The target is an ead/Ea22-like family protein from Escherichia coli.

Target sequence: FIAAFNPNVALALLDEREAQNKRIAELKANLVALAAENAVIKSAIPEPRDIEDDNDNMDDVSLAEDFGFNHAIERMRRRIPETPATDVFLAEVRAGLFNELCAAFVRYEKVAGLDDSDTVTLKEATEALLDCAEQLIAPE

Starting minibinder sequence: SSEEIKELIFLAAEYIEEAEKRTTDPEEIKEIVEDAFEEMMSGEDPSDLAAKLLIFSIILDVFIEFLLRRQKKAKKKKQ

Folding the sequences together gives this model.
């Protein structure tokens, strides 16, 4: 039972690792929140109007309004820069969480002894996802 | 956080159960659930809502894949 030889150092290292893991989780959550805000801001830009009906290219007030609207939208799109690093981060977060949750179904099917011919109910799928979420974060 | 993710999983499951009373088409179910979630979150600050929207959309996509797999198995069984 030699591990008791350094009990205070071992406990301090475990405490420090736990504190660092908590800080990493907080920073990751903040990054996800900032990236999600980026996506919401970009989605708030309206779609350009279709200049519909108009093989008649007569310059009336209605047509001028549509061109003006589209011009303003184009200016907005140019002023809001592309954010490729944020977009990549969001794609990675989406893929990671999606894959972990899908893996929860596969693991649940194996533990429950289900094969390809069995079907999983919505209630069973919900329980598998809840169990996965609990294991991901691991507090009591 | 884990508690927020679990809340969103419960919420998605409840909304899917309600949508299944109205339709069996997974794409219609997805639309009904998305509309219900947006309605419930209307009035919240968009910045507080953004992370919840992201996570809920992922959870919903997983449930929709589950429903699509179930539907394919049911079709194969009846053939």
């Amino acid at each position: 039972f030699i591990a008791a030889f350094n009990p205070n150092v071992a406990l301090a290292l475990l405490d420090e690792r736990e504190a660092q893991n908590k800080r990493i989780a907080e920073l990751k959550a903040n990054l996800v929140a900032l990236a999600a805000e980026n996506a919401v801001i970009k989605s708030a830009i309206p779609e350009p109007r279709d200049i519909e009906d108009d093989n008649d290219n007569m310059d009336d007030v209605s047509l001028a309004e549509d061109f003006g609207f589209n011009h303003a939208i184009e200016r907005m799109r140019r002023r809001i820069p592309e954010t490729p690093a944020t977009d990549v981060f969001l794609a990675e977060v989406r893929a990671g969480l999606f894959n972990e949750l899908c893996a929860a179904f596969v693991r649940y099917e194996k533990v429950a002894g289900l094969d390809d011919s069995d079907t999983v109910t919505l209630k069973e799928a919900t329980e598998a996802l809840l169990d996965c979420a609990e294991q991901l974060i691991a507090p009591e | 956080s884990s508690e927020e993710i679990k809340e969103l999983i419960f919420l998605a499951a409840e909304y899917i159960e309600e949508a299944e009373k109205r339709t069996t088409d997974p794409e219609e179910i997805k639309e009904i659930v998305e509309d219900a979630f947006e309605e419930m979150m209307s009035g919240e600050d968009p910045s507080d809502l953004a992370a919840k929207l992201l996570i809920f959309s992922i959870i919903l996509d997983v449930f929709i894949e589950f429903l699509l797999r179930r539907q394919k198995k049911a079709k194969k069984k009846k053939q």

All structures and binding outcomes described here are computed predictions, and none has been measured.

The first trial changes the binder's lysine 6 to glutamate, isoleucine 58 to serine and valine 62 to methionine. Lys6, in helix 1, rests against the target's Leu130. In helix 3, Ile58 meets the target's Arg94, Leu97 and Phe98, while Val62 lies among its Phe98, Leu101, Cys102, Phe105 and Leu129. The predicted effect on binding is negative, so the starting design remains the template, the best design so far and the basis for the next trial. The variant has no reliable placement on the target. A small polar serine is plausibly a poor fit for this hydrophobic surface, although any of the mutations could contribute.

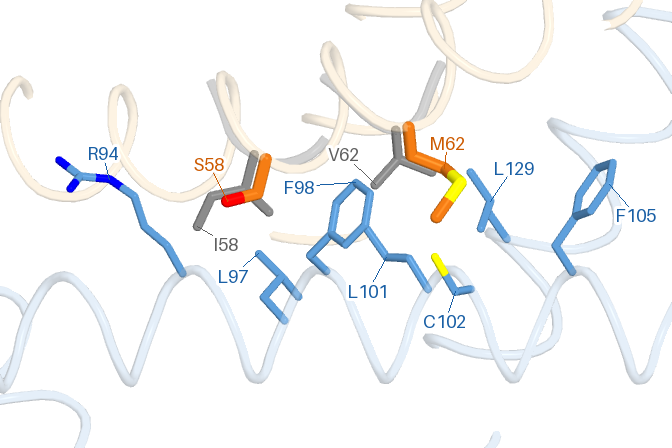
Valine 62 to methionine and isoleucine 58 to serine near the target's Arg94, Leu97, Phe98 and Phe105, with old side chains gray, new ones orange and target residues blue. These views use one predicted model apiece and draw its polar contacts as dashes; the discussion ignores those that don't recur across predictions.

The second trial converts isoleucine 55 and isoleucine 58 to methionine. Both lie in helix 3, where Ile55 only grazes the target's Leu97 and Ile58 sits against Arg94, Leu97 and Phe98. The modeled complex suggests that the pair loosens binding relative to the template, which is kept. No dependable new contacts emerge. Methionine is also hydrophobic, so the more rigid, branched shape of isoleucine may matter at one or both sites.

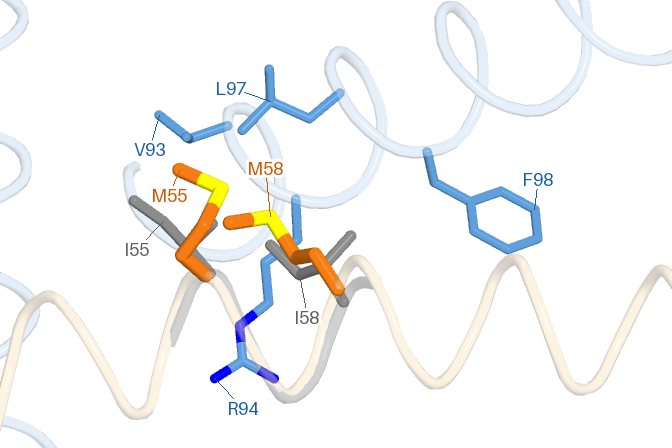
Isoleucines 55 and 58 to methionine, beside the target's Val93, Arg94, Leu97 and Phe98.

The third trial combines isoleucine 55 to alanine, valine 62 to tyrosine and arginine 69 to tyrosine, all in helix 3. Ile55 skims the target's Leu97, Val62 occupies the patch around Phe98 and Phe105, and Arg69 has no stable partner on the target. The likely effect is that binding gets weaker, and the mutations are dropped. The binding arrangement becomes uncertain. One possibility is that tyrosine is too bulky for the enclosed space at position 62.

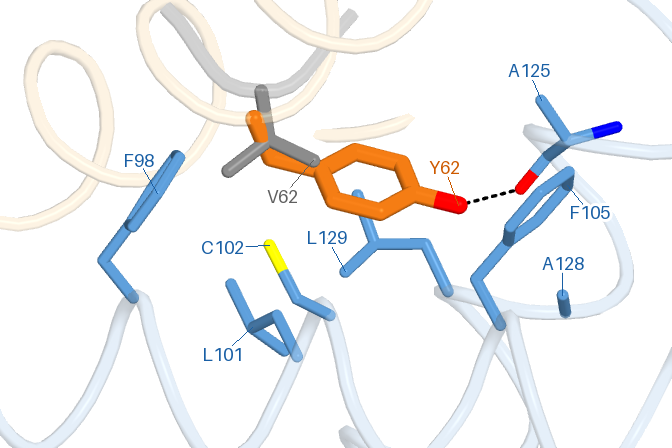
Valine 62 to tyrosine among the target's Phe98, Leu101, Cys102, Phe105 and Leu129.

The fourth trial changes isoleucine 55 to valine and arginine 70 to valine. Ile55 is marginal to the interface, while Arg70 lies against Thr119 in a target loop. The combination likely disfavors complex formation and is not retained. With no trustworthy model of the bound variant, the cause is open, but valine lacks arginine's reach toward the loop and is less favorable in a helix.

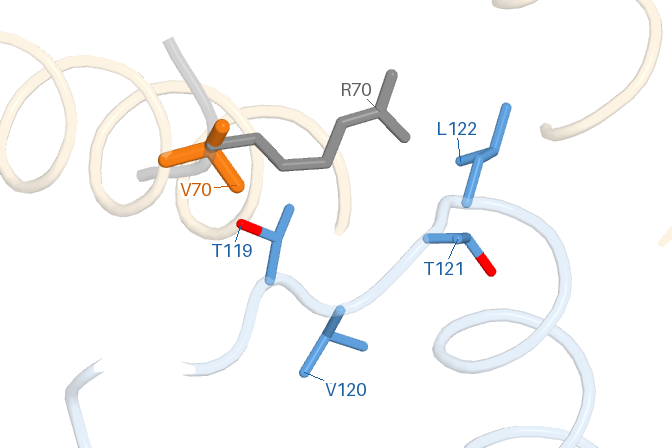
Arginine 70 to valine next to the target's Thr119, Val120, Thr121 and Leu122.

The fifth trial pairs isoleucine 9 to histidine with arginine 69 to serine. Ile9, in helix 1, nestles against the target's Leu129 and Leu130, whereas Arg69 makes no lasting contact. Our model suggests that these mutations hinder recognition of the target, so the template stands. The variant cannot be positioned with confidence. A polar ring facing leucines is a reasonable suspect, though the serine's share is unknown.

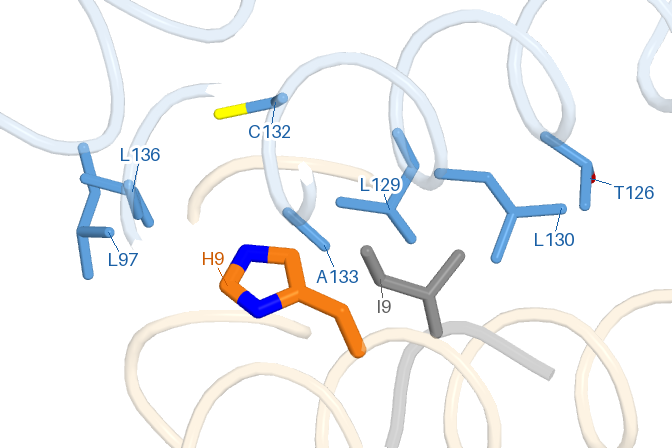
Isoleucine 9 to histidine near the target's Thr126, Leu129, Leu130 and Ala133.

The sixth trial introduces aspartate 61 to proline and phenylalanine 66 to methionine in helix 3. Asp61 leans on the target's Phe98, and Phe66 spans its Phe105, Val120, Thr121, Leu122 and Ala125. The computed effect on binding is negative, and neither mutation is kept. No clear bound arrangement is found. Proline in mid-helix disrupts backbone hydrogen bonding, and methionine gives up a broad aromatic face, so either could account for the loss.

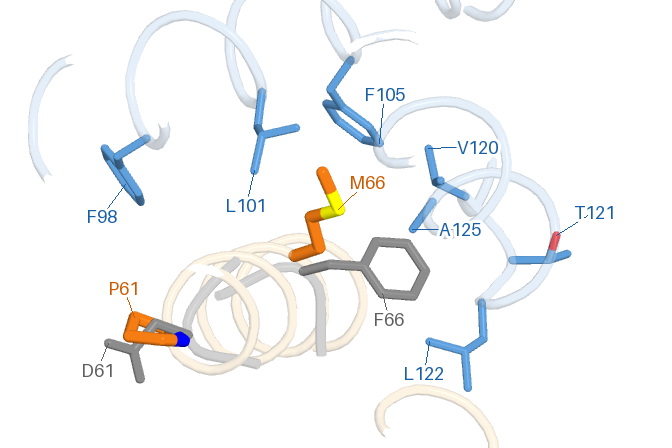
Phenylalanine 66 to methionine and aspartate 61 to proline, with the target's Phe98, Phe105, Val120 and Leu122.

The seventh trial changes serine 2 to threonine, glutamate 20 to proline and valine 62 to leucine. In helix 1, Ser2 touches the target's Ile137 and Glu20 just reaches Leu122, while Val62 in helix 3 faces the patch around Phe98. The modeled complex suggests looser binding than with the template, which is unchanged. The variant's contacts are unresolved. Proline may distort helix 1, or leucine may crowd position 62.

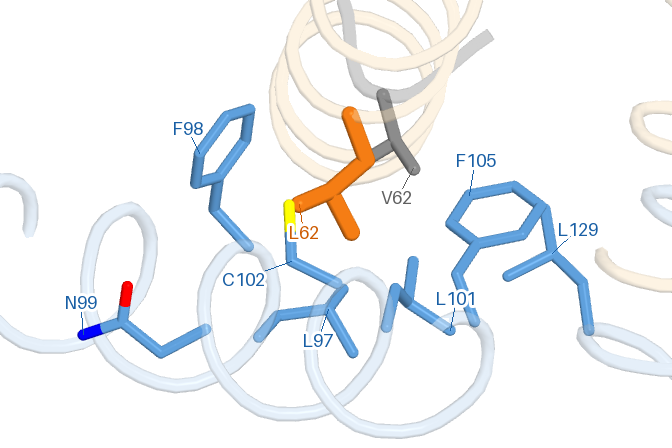
Valine 62 to leucine, with the variant overlaid on the earlier design's pose, near the target's Phe98, Leu101, Cys102 and Phe105.

The eighth trial converts leucine 54 to methionine and phenylalanine 63 to methionine, both in helix 3. Leu54 contacts the target's Leu90 and Arg94, and Phe63 covers its Leu122, Ala125, Thr126 and Leu129. The likely effect is weaker binding, and the pair is discarded. The model offers no credible placement, but flexible methionines may fill these sites less well than the side chains they replace.

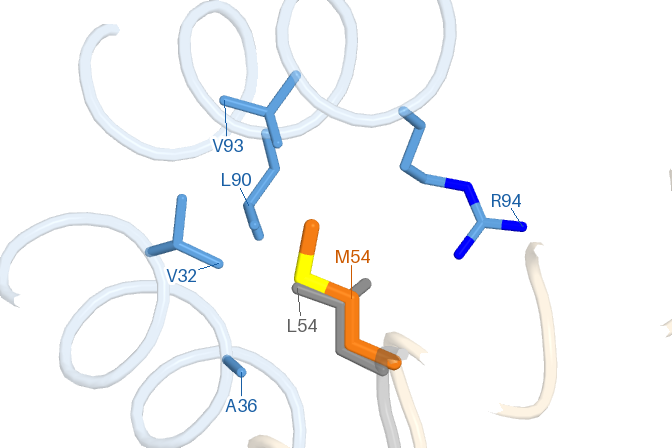
Leucine 54 to methionine beside the target's Val32, Ala36, Leu90, Val93 and Arg94.

The ninth trial changes leucine 54 to phenylalanine and alanine 74 to glutamate. Leu54 lies against the target's Leu90 and Arg94, while Ala74, farther along helix 3, has no consistent contact. The pair likely favors complex formation, and this variant becomes the template. Phe54 keeps leucine's partners and adds the target's Val32 and Val93, while Glu74 only brushes Thr119. Elsewhere, the binder's Phe63 loses touch with Ala125 and its Phe66 with Thr121. The ring probably fills a hydrophobic hollow more completely, although this trial does not separate the two mutations.

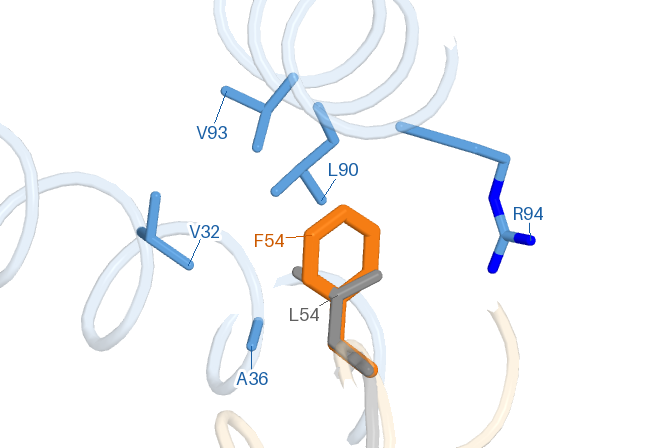
Leucine 54 to phenylalanine among the target's Val32, Ala36, Leu90, Val93 and Arg94.

The tenth trial combines glutamate 20 to leucine with phenylalanine 54 to threonine. Glu20 sits at the fringe of the target's Leu122, and Phe54 fills the hollow formed by Val32, Leu90, Val93 and Arg94. Our model suggests that the mutations severely hinder recognition, so the template is retained. The variant no longer has a well-defined position on the target. Small, polar threonine would leave much of the hollow empty, which seems the likelier cause.

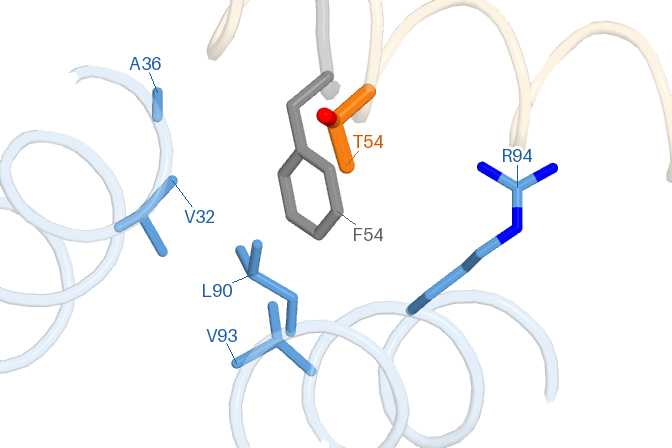
Phenylalanine 54 to threonine, facing the target's Val32, Leu90, Val93 and Arg94.

The eleventh trial changes tyrosine 15 to phenylalanine and phenylalanine 54 to leucine. Tyr15, in helix 1, does not steadily engage the target, while Phe54 occupies the same hollow. The predicted effect on binding is negative, and the template stays. Phe15 is likewise unengaged, and Leu54 touches the target's Ala36, Leu90 and Arg94 but misses Val32 and Val93. The binder's Phe66 regains Thr121, but its Ala51 leaves Ala33 and its Lys77 loses a hydrogen bond to the Ser117 backbone. Because Glu74 is still present, the result points to Phe54 as the source of the earlier gain, provided position 15 matters little.

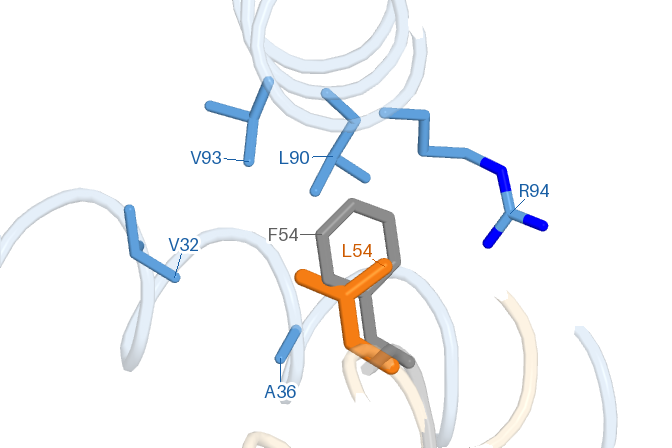
Phenylalanine 54 to leucine, with the target's Val32, Ala36, Leu90, Val93 and Arg94.

The twelfth trial makes valine 62 to alanine and glutamate 65 to methionine, a turn apart in helix 3. Val62 now contacts the target's Phe98, Leu101, Cys102 and Leu129, and Glu65 has no steady partner. The modeled complex suggests that the pair tightens binding, and both mutations enter the template. Ala62 retains Phe98 and Leu101, while Met65 lies across Phe98 and Cys102. The binder's Phe63 recovers Ala125, and its Arg69 forms a salt bridge with the target's Glu109. Alanine may let the helix settle more snugly while methionine covers the neighboring nonpolar surface, but neither can be credited alone.

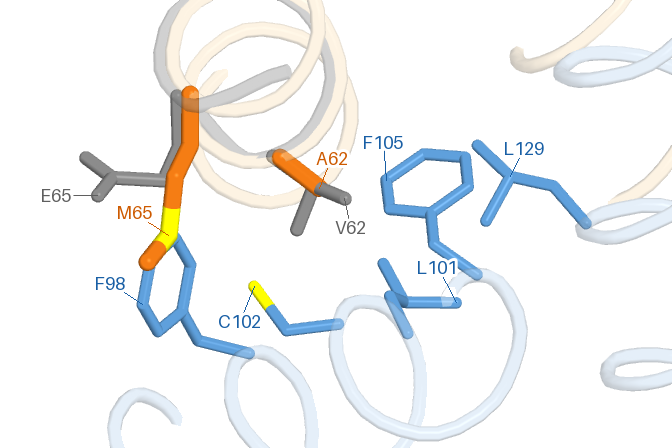
Valine 62 to alanine and glutamate 65 to methionine against the target's Phe98, Leu101, Cys102, Phe105 and Leu129.

The thirteenth trial changes alanine 13 to phenylalanine, glutamate 20 to tyrosine and methionine 65 to glutamine. In helix 1, Ala13 abuts the target's Thr126 and Glu20 grazes Leu122, while Met65 covers Phe98 and Cys102. The likely effect is that binding gets much weaker, and all three are rejected. Phe13 reaches the target's Leu122, Lys123 and Thr126, Tyr20 finds no stable partner, and Gln65 keeps only Phe98. The binder's Phe63 loses Leu122, and Lys77 loses its hydrogen bond to Ser117. The new ring may wedge the surfaces apart despite its added contacts, and polar glutamine may suit the Phe98 patch less well than methionine.

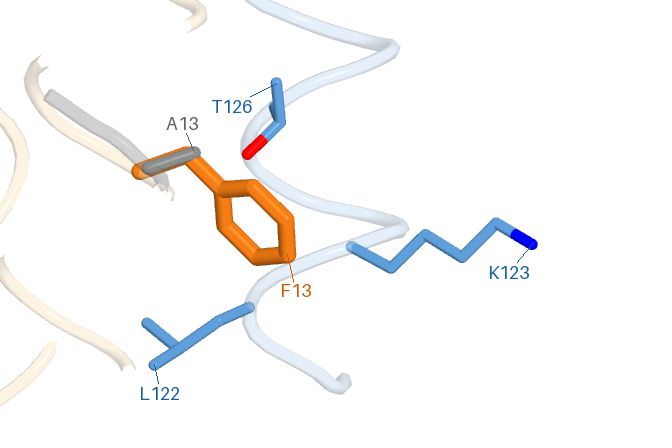
Alanine 13 to phenylalanine beside the target's Leu122, Lys123 and Thr126.

The fourteenth trial combines glutamate 4 to methionine, isoleucine 5 to methionine and alanine 50 to proline. In helix 1, Glu4 has no regular target contact and Ile5 only skims the target's Ala133, while Ala50 in helix 3 meets Ala36 and Val40. The set likely favors complex formation and is carried forward as the template. Met4 remains unengaged, but Met5 extends to the target's Leu97, Leu101 and Ala133, and Pro50 adds Glu37 to alanine's partners. The binder's Arg70 also gains a hydrogen bond to the Val120 backbone. The longer reach of Met5 into a hydrophobic patch is a plausible explanation, though it is not isolated.

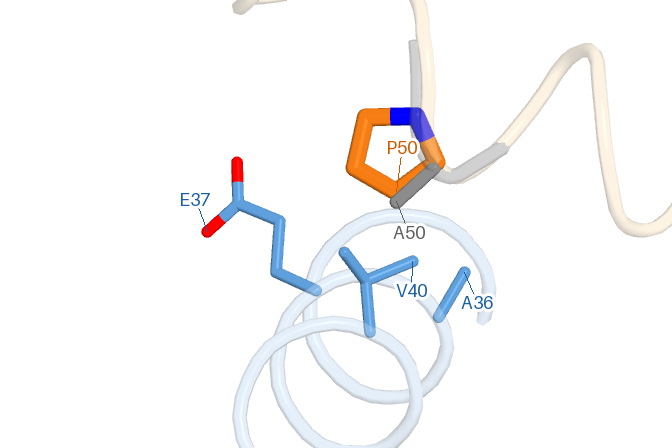
Alanine 50 to proline against the target's Ala36, Glu37 and Val40.

The fifteenth trial changes isoleucine 16 to valine and alanine 62 to leucine. Ile16, in helix 1, rests on the target's Leu122, and Ala62 on Phe98 and Leu101. Our model suggests that the pair hinders recognition, leaving the template in place. Val16 still touches Leu122, and Leu62 adds Cys102 and Leu129, while the binder's Lys73 gains a hydrogen bond to the Asp118 backbone. However, the binder's Met5, Asp61 and Phe63 lose the target's Leu101, Phe98 and Ala125, respectively. Leucine appears to gain contacts at its neighbors' expense, consistent with limited room at position 62, although the shorter Val16 may also contribute.

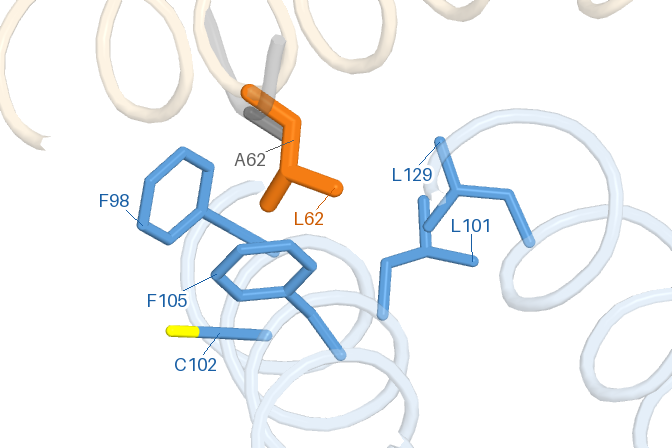
Alanine 62 to leucine among the target's Phe98, Leu101, Cys102, Phe105 and Leu129.

The sixteenth trial introduces phenylalanine 10 to arginine, proline 50 to alanine and arginine 69 to glutamate. Phe10, in helix 1, lies on the target's Leu130, Pro50 meets Ala36, Glu37 and Val40, and Arg69 pairs with Glu109. The predicted effect on binding is roughly neutral, and the template is kept. Arg10 and Ala50 preserve their predecessors' contacts, whereas Glu69 loses the salt bridge. Unless opposing effects cancel, neither the ring at position 10, the proline nor that salt bridge seems essential.

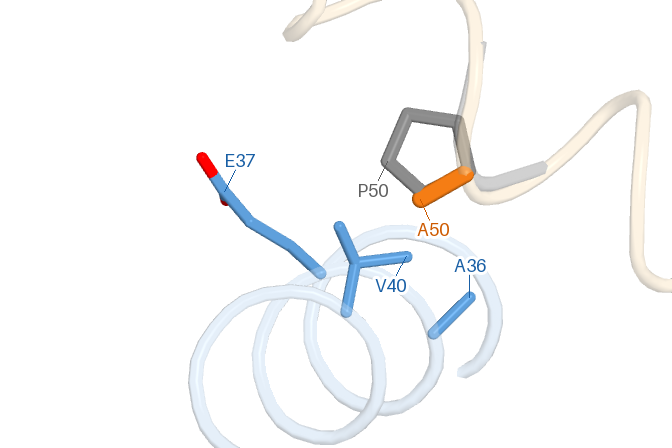
Proline 50 to alanine beside the target's Ala36, Glu37 and Val40.

The best design overall comes from the fourteenth trial and carries Met4, Met5, Pro50, Phe54, Ala62, Met65 and Glu74. It is predicted to bind far better than the starting design, and its interface is modeled with confidence.

Final sequence: SSEMMKELIFLAAEYIEEAEKRTTDPEEIKEIVEDAFEEMMSGEDPSDLPAKLFIFSIILDAFIMFLLRRQKKEKKKKQ

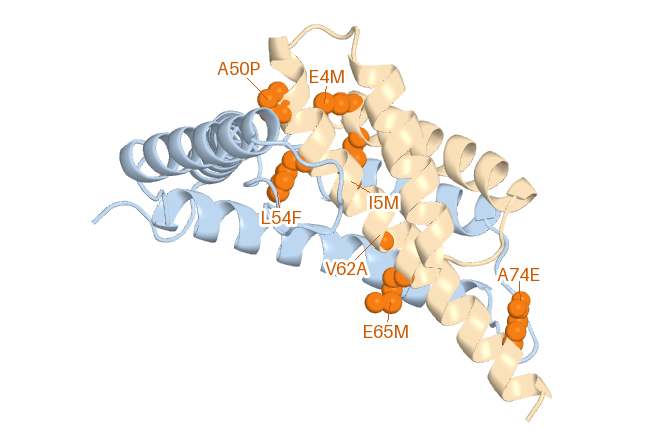
The final complex, with the target pale blue, the binder pale orange and side chains that differ from the start as orange spheres.

The predictions favor a binder that lays helices 1 and 3 along the target's hydrophobic surface, with side chains sized to each site. In helix 3, they favor phenylalanine at position 54 for the hollow around the target's Val32 and Val93, and isoleucine at 58 against Leu97 and Phe98. They also favor alanine at 62 paired with methionine at 65 over the target's Phe98, and phenylalanines at 63 and 66 by its Leu122 and Ala125. In helix 1, the preferred pattern is a long nonpolar side chain at 5, isoleucines at 9 and 16, and a small residue at 13 opposite the target's Thr126.

Polar contacts complete the modeled interface. The binder's Ser57 and Asp61 engage the target's Arg94, Lys6 pairs with Glu134, Arg69 and Lys73 pair with Glu109, and Arg70 and Lys77 hydrogen-bond to the backbone at Val120 and Ser117. Binder positions 10, 50 and 69 appear tolerant of change. Since every trial combines mutations, single-position preferences remain inferences, but the predictions argue against bulk at 13 or 62, smaller side chains at 54, polar replacements at 9, 58 or 65, and proline in the middle of a binding helix.